# Shaping a minibinder against a fatty acid-binding protein

The target is a fatty acid-binding protein. Its site is a largely helical surface, bordered by a strand and loops, where nonpolar side chains lie among polar and charged ones.

Target sequence: MSLKVDGFTSSIIFDVIRDGLNDPSQAKQKAESIKKANAIIVFNLKNKAGKTESWYLDLKNDGDVGKGNKSPKGDADIQLTLSDDHFQQLVEGKANAQRLFMTGKLKVKGNVMKAAAIEGILKNAQNNL

The starting design, an 88-residue helical minibinder: SEEIEEDIEQLIELARLLYGEEMAKELEEYLKSEAPNLSEERLQNIMQGILVLSNNPEAKRFAEKIAGMSPEEKRKAVREFIKKLEAQ

Modelled complex:
Amino acid sequence: MSLKVDGFTSSIIFDVIRDGLNDPSQAKQKAESIKKANAIIVFNLKNKAGKTESWYLDLKNDGDVGKGNKSPKGDADIQLTLSDDHFQQLVEGKANAQRLFMTGKLKVKGNVMKAAAIEGILKNAQNNL
Amino acid sequence: SEEIEEDIEQLIELARLLYGEEMAKELEEYLKSEAPNLSEERLQNIMQGILVLSNNPEAKRFAEKIAGMSPEEKRKAVREFIKKLEAQ
């Protein structure tokens, strides 16, 4: 079942992340990502129509990604809020988290120490396209 | 308050030292636009993000060091950290 949501162009990346997490040939990389991130991350995206949708990425337990504002195994350690357009730009490498954060386009709530994992997660997902 | 004003000045100076003048100016403009709604807690979260998202390993270690501190303790530690960065 696809994690993509109509009206959220960037949301296809969550299917890519899931495919990577479920790929047996990447089991070592998955284990390293869980160890390094050690966090449940929630992405809250807002589209141009004003709708908001959320995905969780659980890199604390078994490596899982899905639709929702929490993991089945626990609440978010960190929540990231930004527009679908800006998230797409991050995924494409046309924007960076530092500038989006400094200009208020990326909001970070919760354990801010976990924010450093974001670029690595997205870069790894992009490499598996 | 004086504490909020110091927090804002510390954020801008950290951004200048870690990211450069252009990014510091962008942050200043953002904080100015948000000024009526800036709480101490929000400013502390922004400070942690500035430190963590930098490419400076010392700043990331500093962010870990101060994560459990009170706002007042953080201000003092950040003052010292800024002086350390300026000396480099």

All structures here are models, and every effect on binding is a prediction drawn from them, not a measurement.

At the start, the binder's Tyr19, Met23, Leu27 and Ile50 surround the target's Met102, and binder Glu26 forms a salt bridge with target Arg99. The binder's helix 3 also runs across the target's Phe101, Val112 and Met113. Each variant is built on the current lead, the best design so far, and compared with it. Swaps always refer to the binder.

## Helix 3 and its neighbors

What happens when A15W in helix 1 joins I46M and Q48V in helix 3?

Result: Predicted binding is far weaker. Originally, binder Ala15 grazes target Met102, while binder Ile46 and Gln48 rest on the target's Phe101 and Val112, respectively. The variant cannot be placed reliably on the target. Tryptophan may overcrowd position 15, but the three swaps cannot be separated.

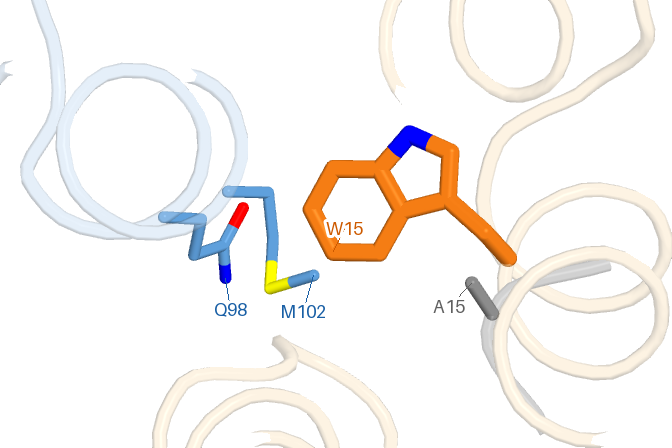
A15W near the target's Gln98 and Met102, with the old side chain gray, the new one orange and target residues blue. These views use one predicted model apiece and draw its polar contacts as dashes; the text follows the consensus of the predictions, so the two can differ.

What does trimming a helix 3 side chain with V52A do?

Result: Predicted binding is about the same, and the starting design remains the lead. Binder Val52 touches the target's Met113 and Ala116, whereas alanine reaches only Met113. The Ala116 contact appears to matter little here.

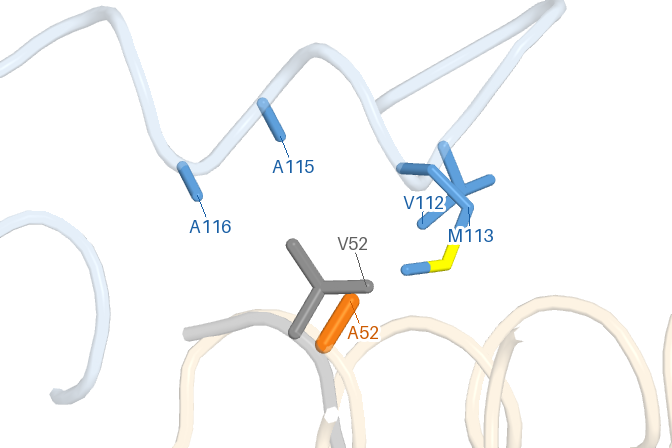
V52A beside the target's Val112, Met113, Ala115 and Ala116.

And enlarging the same side chain with V52I?

Result: The modelled interface is about as good as before, and the swap is not kept. Isoleucine also holds target Met113 without target Ala116, while binder Gln48 gains a contact with that methionine. Position 52 seems to tolerate nonpolar side chains of several sizes.

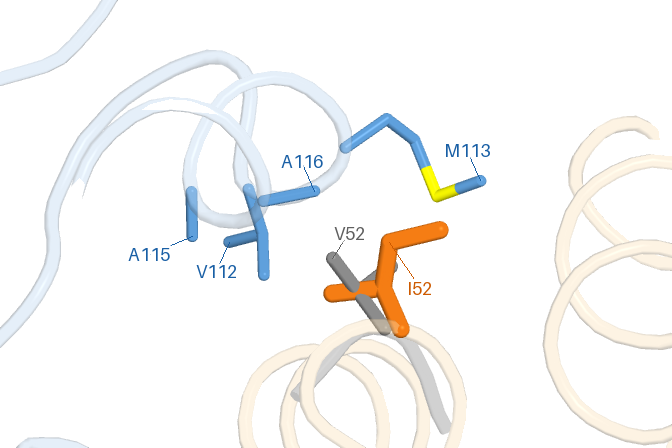
V52I facing the target's Met113 and Ala116.

How does the design respond to M23F and Y30L in helix 2, with L53Y in helix 3?

Result: This variant is expected to be a much weaker binder. In the lead, binder Met23 lies against the target's Arg99 and Met102, and binder Tyr30 covers the target's Thr103 and Gly104. Binder Leu53 nestles against the target's Phe101 and Ala115, with a backbone hydrogen bond to target Gln98. Rigid rings may fit poorly at 23 and 53, though there is no dependable complex to confirm it.

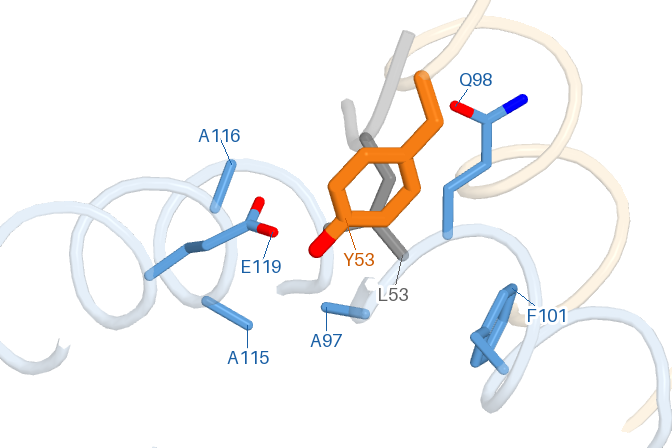
L53Y among the target's Gln98, Phe101, Ala115 and Glu119.

What comes of L11A alone, in helix 1?

Result: The swap is computed to be favorable, and this variant becomes the current lead. Neither leucine nor alanine keeps steady contact with the target, so the contacts do not explain the gain. An effect on how the binder's own helices settle is one possibility.

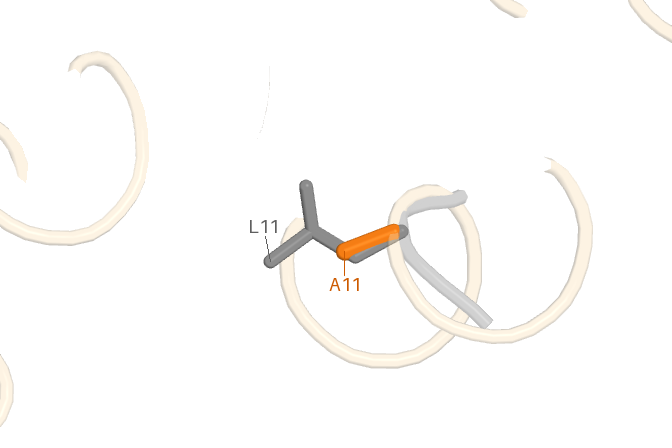
L11A, with no target residue near enough to be drawn.

## Around the target's Met102

With Ala11 in place, what follows from Y19L, Y30R and I50S?

Result: The modelled interface deteriorates sharply, leaving no trustworthy arrangement of the two proteins. In the lead, the binder's Tyr19 and Ile50 both touch target Met102, and its Tyr30 lies over target Thr103. Serine probably strips nonpolar cover from the methionine, and arginine may be unwelcome near target Lys107.

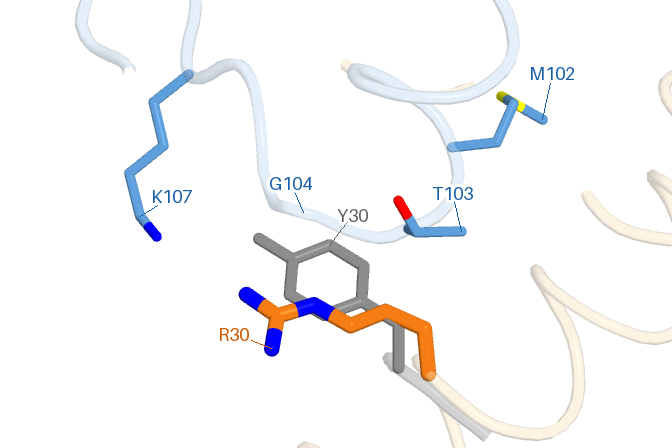
Y30R near the target's Thr103, Gly104 and Lys107.

Where do A11L, M23I and Q48E take the design?

Result: It is predicted to bind much more weakly. Binder Leu11 still makes no steady target contact, but it undoes the earlier gain. Binder Ile23 keeps target Met102 and loses target Arg99, perhaps because it lacks methionine's reach. Binder Glu48 still meets target Val112, now placing a charge beside a nonpolar group. Each swap may contribute.

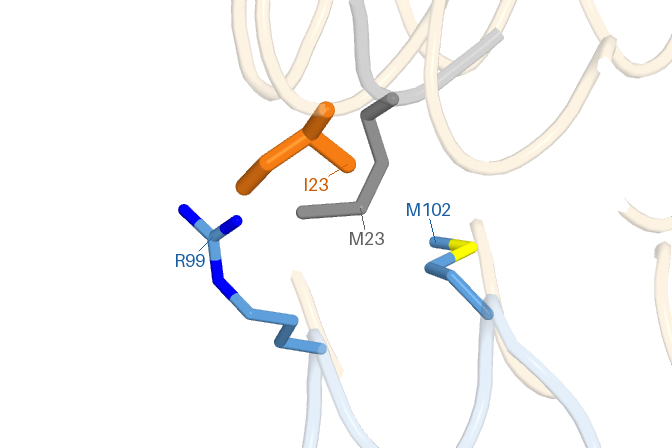
M23I beside the target's Arg99 and Met102.

What if A15F and Y19S move the aromatic ring along helix 1, while N55Q lengthens a loop residue?

Result: The combination is computed to be strongly unfavorable. Binder Phe15 takes up Tyr19's contacts with the target's Gln98 and Met102, while binder Ser19 only brushes Gln98. Position 55 shifts its faint contact from target Gln98 to the target's Asn96 and Glu119. The backbone hydrogen bond to Gln98 moves from binder Leu53 to binder Ile50, and Leu53 gains target Ala97. This rearrangement suggests that a ring at 15 is no simple substitute for one at 19.

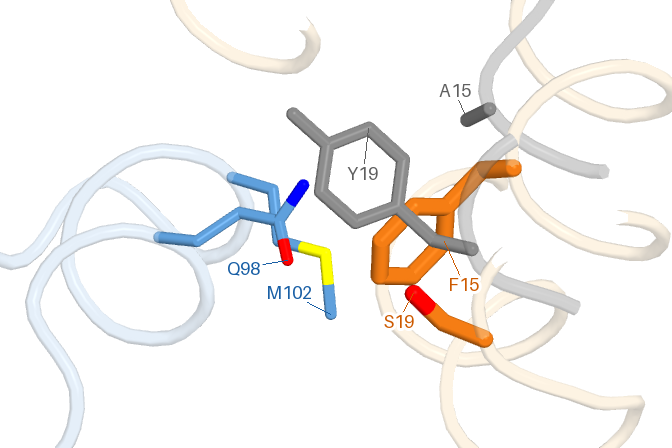
Y19S and A15F next to the target's Gln98 and Met102.

How do E26K and L27V in helix 2 fare alongside E64F in helix 4?

Result: Predicted binding is much weaker, and the variant's position on the target is uncertain. Lysine puts a like charge where binder Glu26 pairs with target Arg99, a plausible penalty. However, valine also shortens a side chain touching target Met102, and phenylalanine replaces one touching target Met113.

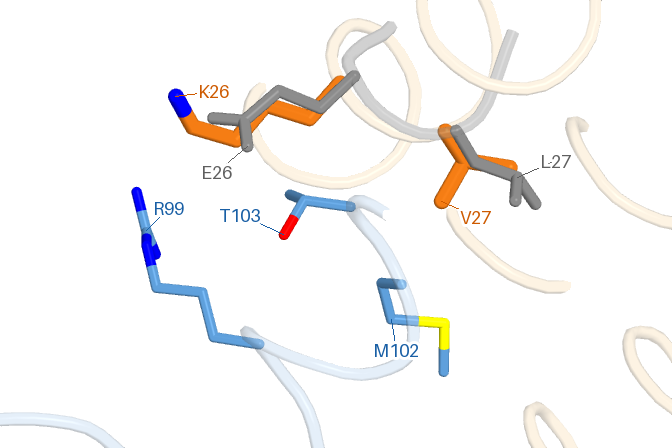
E26K and L27V opposite the target's Arg99, Met102 and Thr103.

What should we expect from A15I, L53Y and S54T?

Result: The variant is expected to be a far weaker binder, and its contacts cannot be read with confidence. The binder's Ala15 and Ser54 only skim the target's Met102 and Gln98, respectively, and both gain branched side chains less suited to helices. L53Y appears in a second large loss, hinting that tyrosine fits poorly against the target's Phe101 and Ala115, though neither variant isolates it.

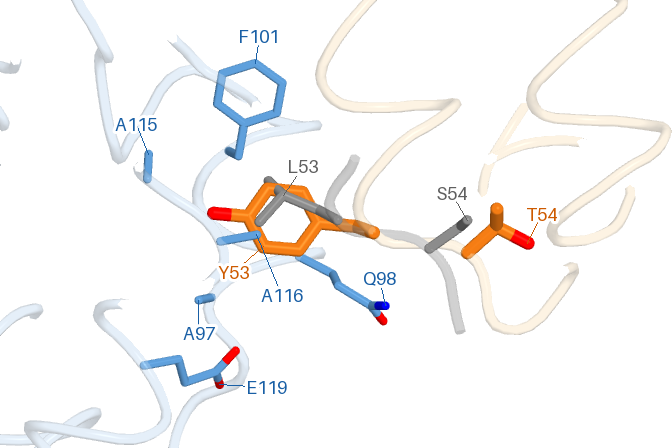
L53Y and S54T near the target's Gln98, Phe101 and Ala115.

## Between the target's Met102 and Val112

What is the effect of Y30H together with Q48I and G49Y?

Result: The design is predicted to bind more weakly. Binder His30 retains the target's Thr103 and Gly104, and binder Ile48 retains target Val112. Where binder Gly49 hardly reaches the target, tyrosine presses against the target's Phe101, Val108 and Val112 and hydrogen-bonds to the Val108 backbone. These added contacts do not account for the loss.

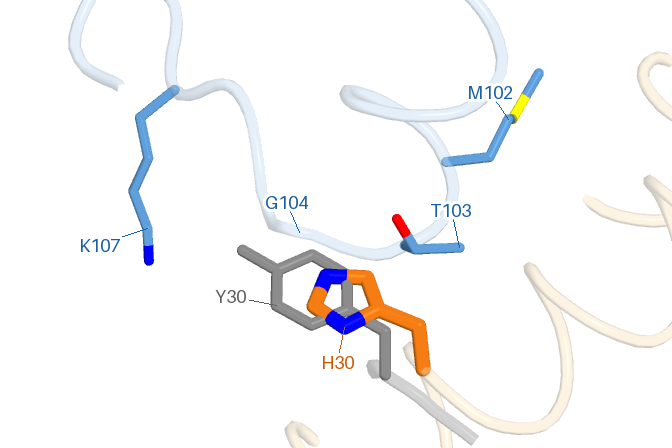
Y30H over the target's Thr103 and Gly104.

How about A15M with two aspartates in helix 3, N45D and Q48D?

Result: These swaps are computed to be highly unfavorable, and no convincing complex emerges. In the lead, binder Asn45 sits lightly by the target's Phe101, Val108 and Val112, and binder Gln48 leans on Val112. Burying charges against that nonpolar patch is probably costly, and methionine may crowd position 15.

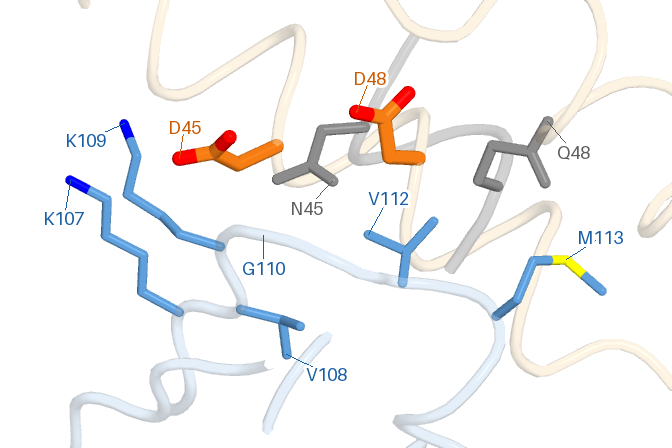
N45D and Q48D near the target's Val108, Gly110 and Val112.

What do M23I, G49P and I50V do together?

Result: The modelled interface deteriorates severely, with no reliable placement of the binder. Its Met23 and Ile50 both contact target Met102 in the lead, and both are shortened. Proline at 49 is a likely culprit, since it interrupts backbone hydrogen bonding within helix 3, but it is not tested alone.

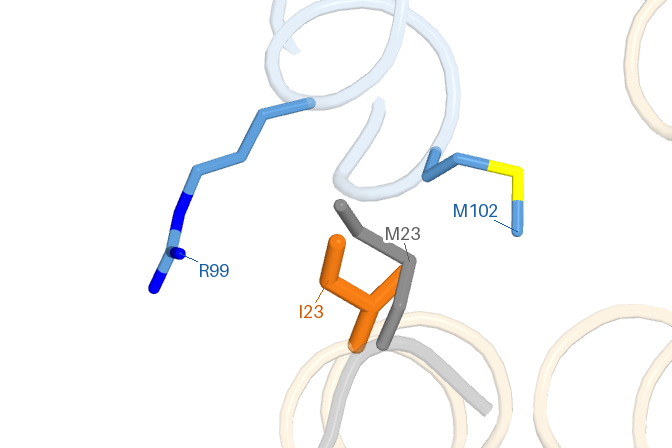
M23I with the target's Arg99 and Met102.

What does G49F do by itself?

Result: Predicted binding is weaker. Unlike glycine, the ring sits firmly against the target's Phe101, Val108, Val112 and Ala115, but binder Leu53 loses its own contact with Ala115. Together with the tyrosine variant, this suggests that glycine lets helix 3 lie close to the target and that a ring disturbs the fit.

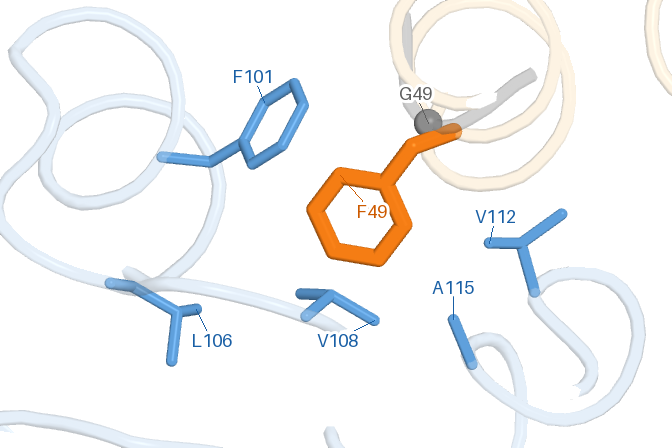
G49F among the target's Phe101, Val108, Val112 and Ala115.

How does helix 3 take Q44A, Q48L and I50V?

Result: The variant is predicted to bind more tightly, and all three swaps enter the current lead. Position 44 has no lasting target contact before or after, and binder Val50 keeps target Met102. Binder Leu48 stays on target Val112, which binder Asn45 now also meets firmly. Leucine plausibly suits that valine better than glutamine does, and alanine favors helices, but no single swap can claim the gain.

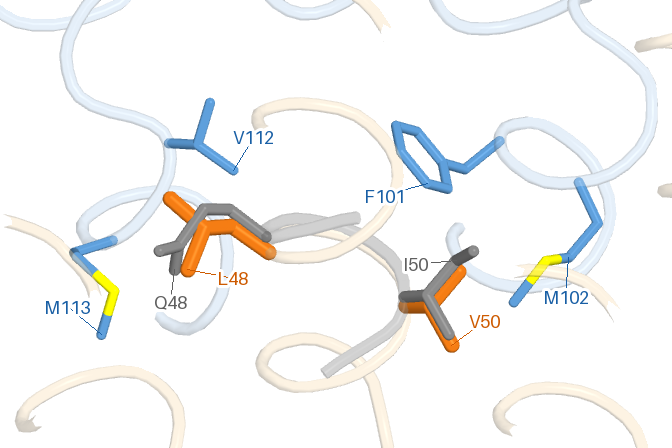
I50V and Q48L facing the target's Phe101, Met102, Val112 and Met113.

What happens to this lead with Y19E, M23R and L53G?

Result: It is expected to become a much weaker binder, with no well-defined bound arrangement. Charged residues replace two nonpolar contacts with target Met102, and glycine removes the side chain lying against the target's Phe101 and Ala115. Lost nonpolar packing is the likely cause, and binder Arg23 may also repel target Arg99.

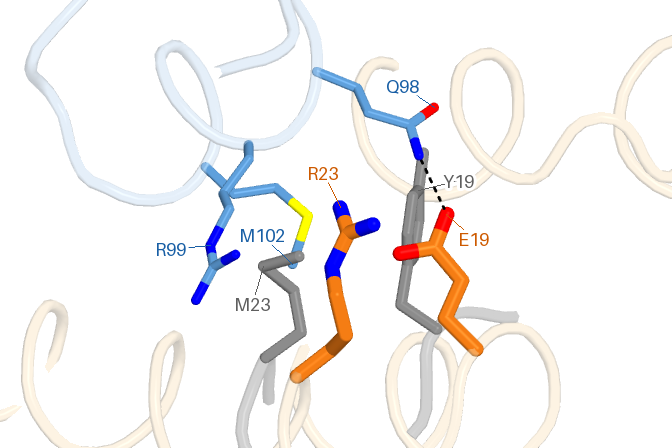
M23R and Y19E around the target's Gln98, Arg99 and Met102.

## The target's strand and loop at Gly110

What follows from N45Y and V50I in helix 3, plus K74R in helix 5?

Result: The modelled interface improves, making this variant the current lead. Binder Tyr45 keeps asparagine's contact with target Val112, adds target Val108 and hydrogen-bonds to the backbone of target Gly110. A ring tipped with a hydroxyl seems well suited to valines beside an accessible backbone. Binder Ile50 still touches target Met102, binder Val52 gains target Ala115, and position 74 remains out of steady contact. Tyrosine offers the clearest explanation, though it is not isolated.

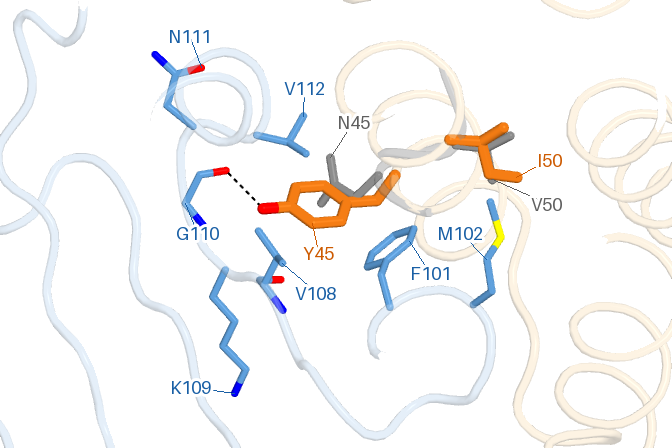
N45Y and V50I with the target's Met102, Val108, Gly110 and Val112.

How do M23L, Y45Q and V52A compare?

Result: Together they are computed to be unfavorable. Binder Gln45 preserves the hydrogen bond to target Gly110 but gives up the target's Val108 and Val112, suggesting that the bond alone is not enough. Binder Leu23 holds the target's Arg99 and Met102 but loses Gln98, which methionine reaches in this lead. Binder Ala52 keeps only target Met113, although that swap alone made little difference earlier.

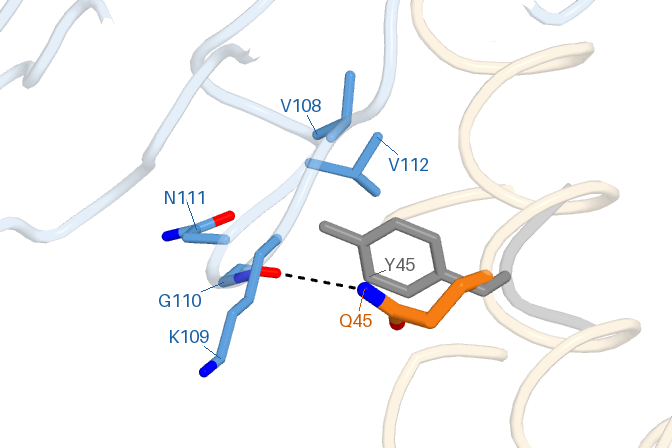
Y45Q beside the target's Val108, Gly110 and Val112.

And what of S39T in a loop, combined with Y45R and R74I?

Result: Predicted binding is weaker, so the lead stands. Positions 39 and 74 have no steady target contact in either form. Binder Arg45 only skirts the patch that tyrosine covers and lacks its hydrogen bond, which plausibly explains the decline. Elsewhere, binder Val52 loses the target's Ala115 and Ala116, while binder Ala67 gains target Met113.

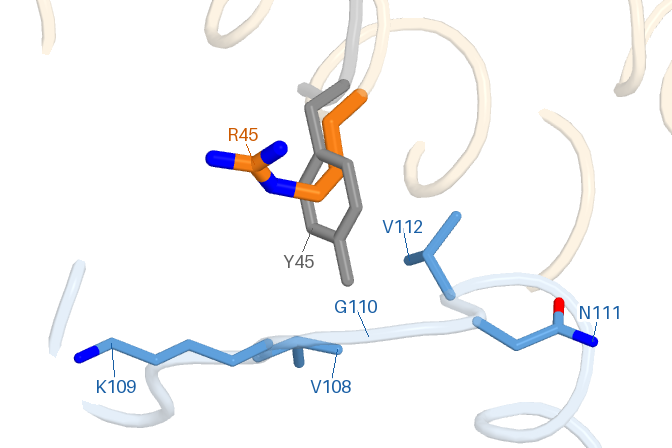
Y45R near the target's Val108, Gly110 and Val112.

## The interface as a whole

The best design is the lead formed by N45Y, V50I and K74R. It differs from the start by L11A, Q44A, N45Y, Q48L and K74R, with position 50 back at isoleucine. It is predicted to bind far more tightly than the starting design, and its interface is modelled with confidence.

Final sequence: SEEIEEDIEQAIELARLLYGEEMAKELEEYLKSEAPNLSEERLAYIMLGILVLSNNPEAKRFAEKIAGMSPEERRKAVREFIKKLEAQ

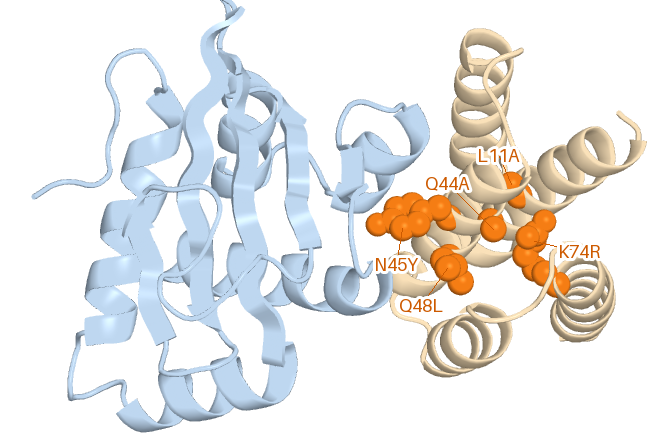
The final complex, with the target pale blue, the binder pale orange and side chains that differ from the start as orange spheres.

What does this target want from a binder? The predictions favor a nonpolar enclosure for its Met102, supplied by the binder's Ala15, Tyr19, Met23, Leu27 and isoleucine or valine at 50. At the rim, the best design pairs its Glu22 and Glu26 with target Arg99, lays its Tyr30 over target Thr103, and hydrogen-bonds its Asn55 to target Glu119.

Along the binder's helix 3, the predictions favor tyrosine at 45 for both packing and hydrogen bonding, leucine at 48 against target Val112, glycine at 49, and leucine at 53 against the target's Phe101 and Ala115. Position 52 accepts alanine, valine or isoleucine. Away from the interface, alanine is preferred to leucine at 11.

The predictions discourage bulk at binder position 15, rings or proline at 49, tyrosine or glycine at 53, a positive charge facing target Arg99, and charged or small polar side chains against the nonpolar patches. Most of these lessons come from combined swaps, so they are less certain than those for positions 11, 49 and 52, which are each changed alone.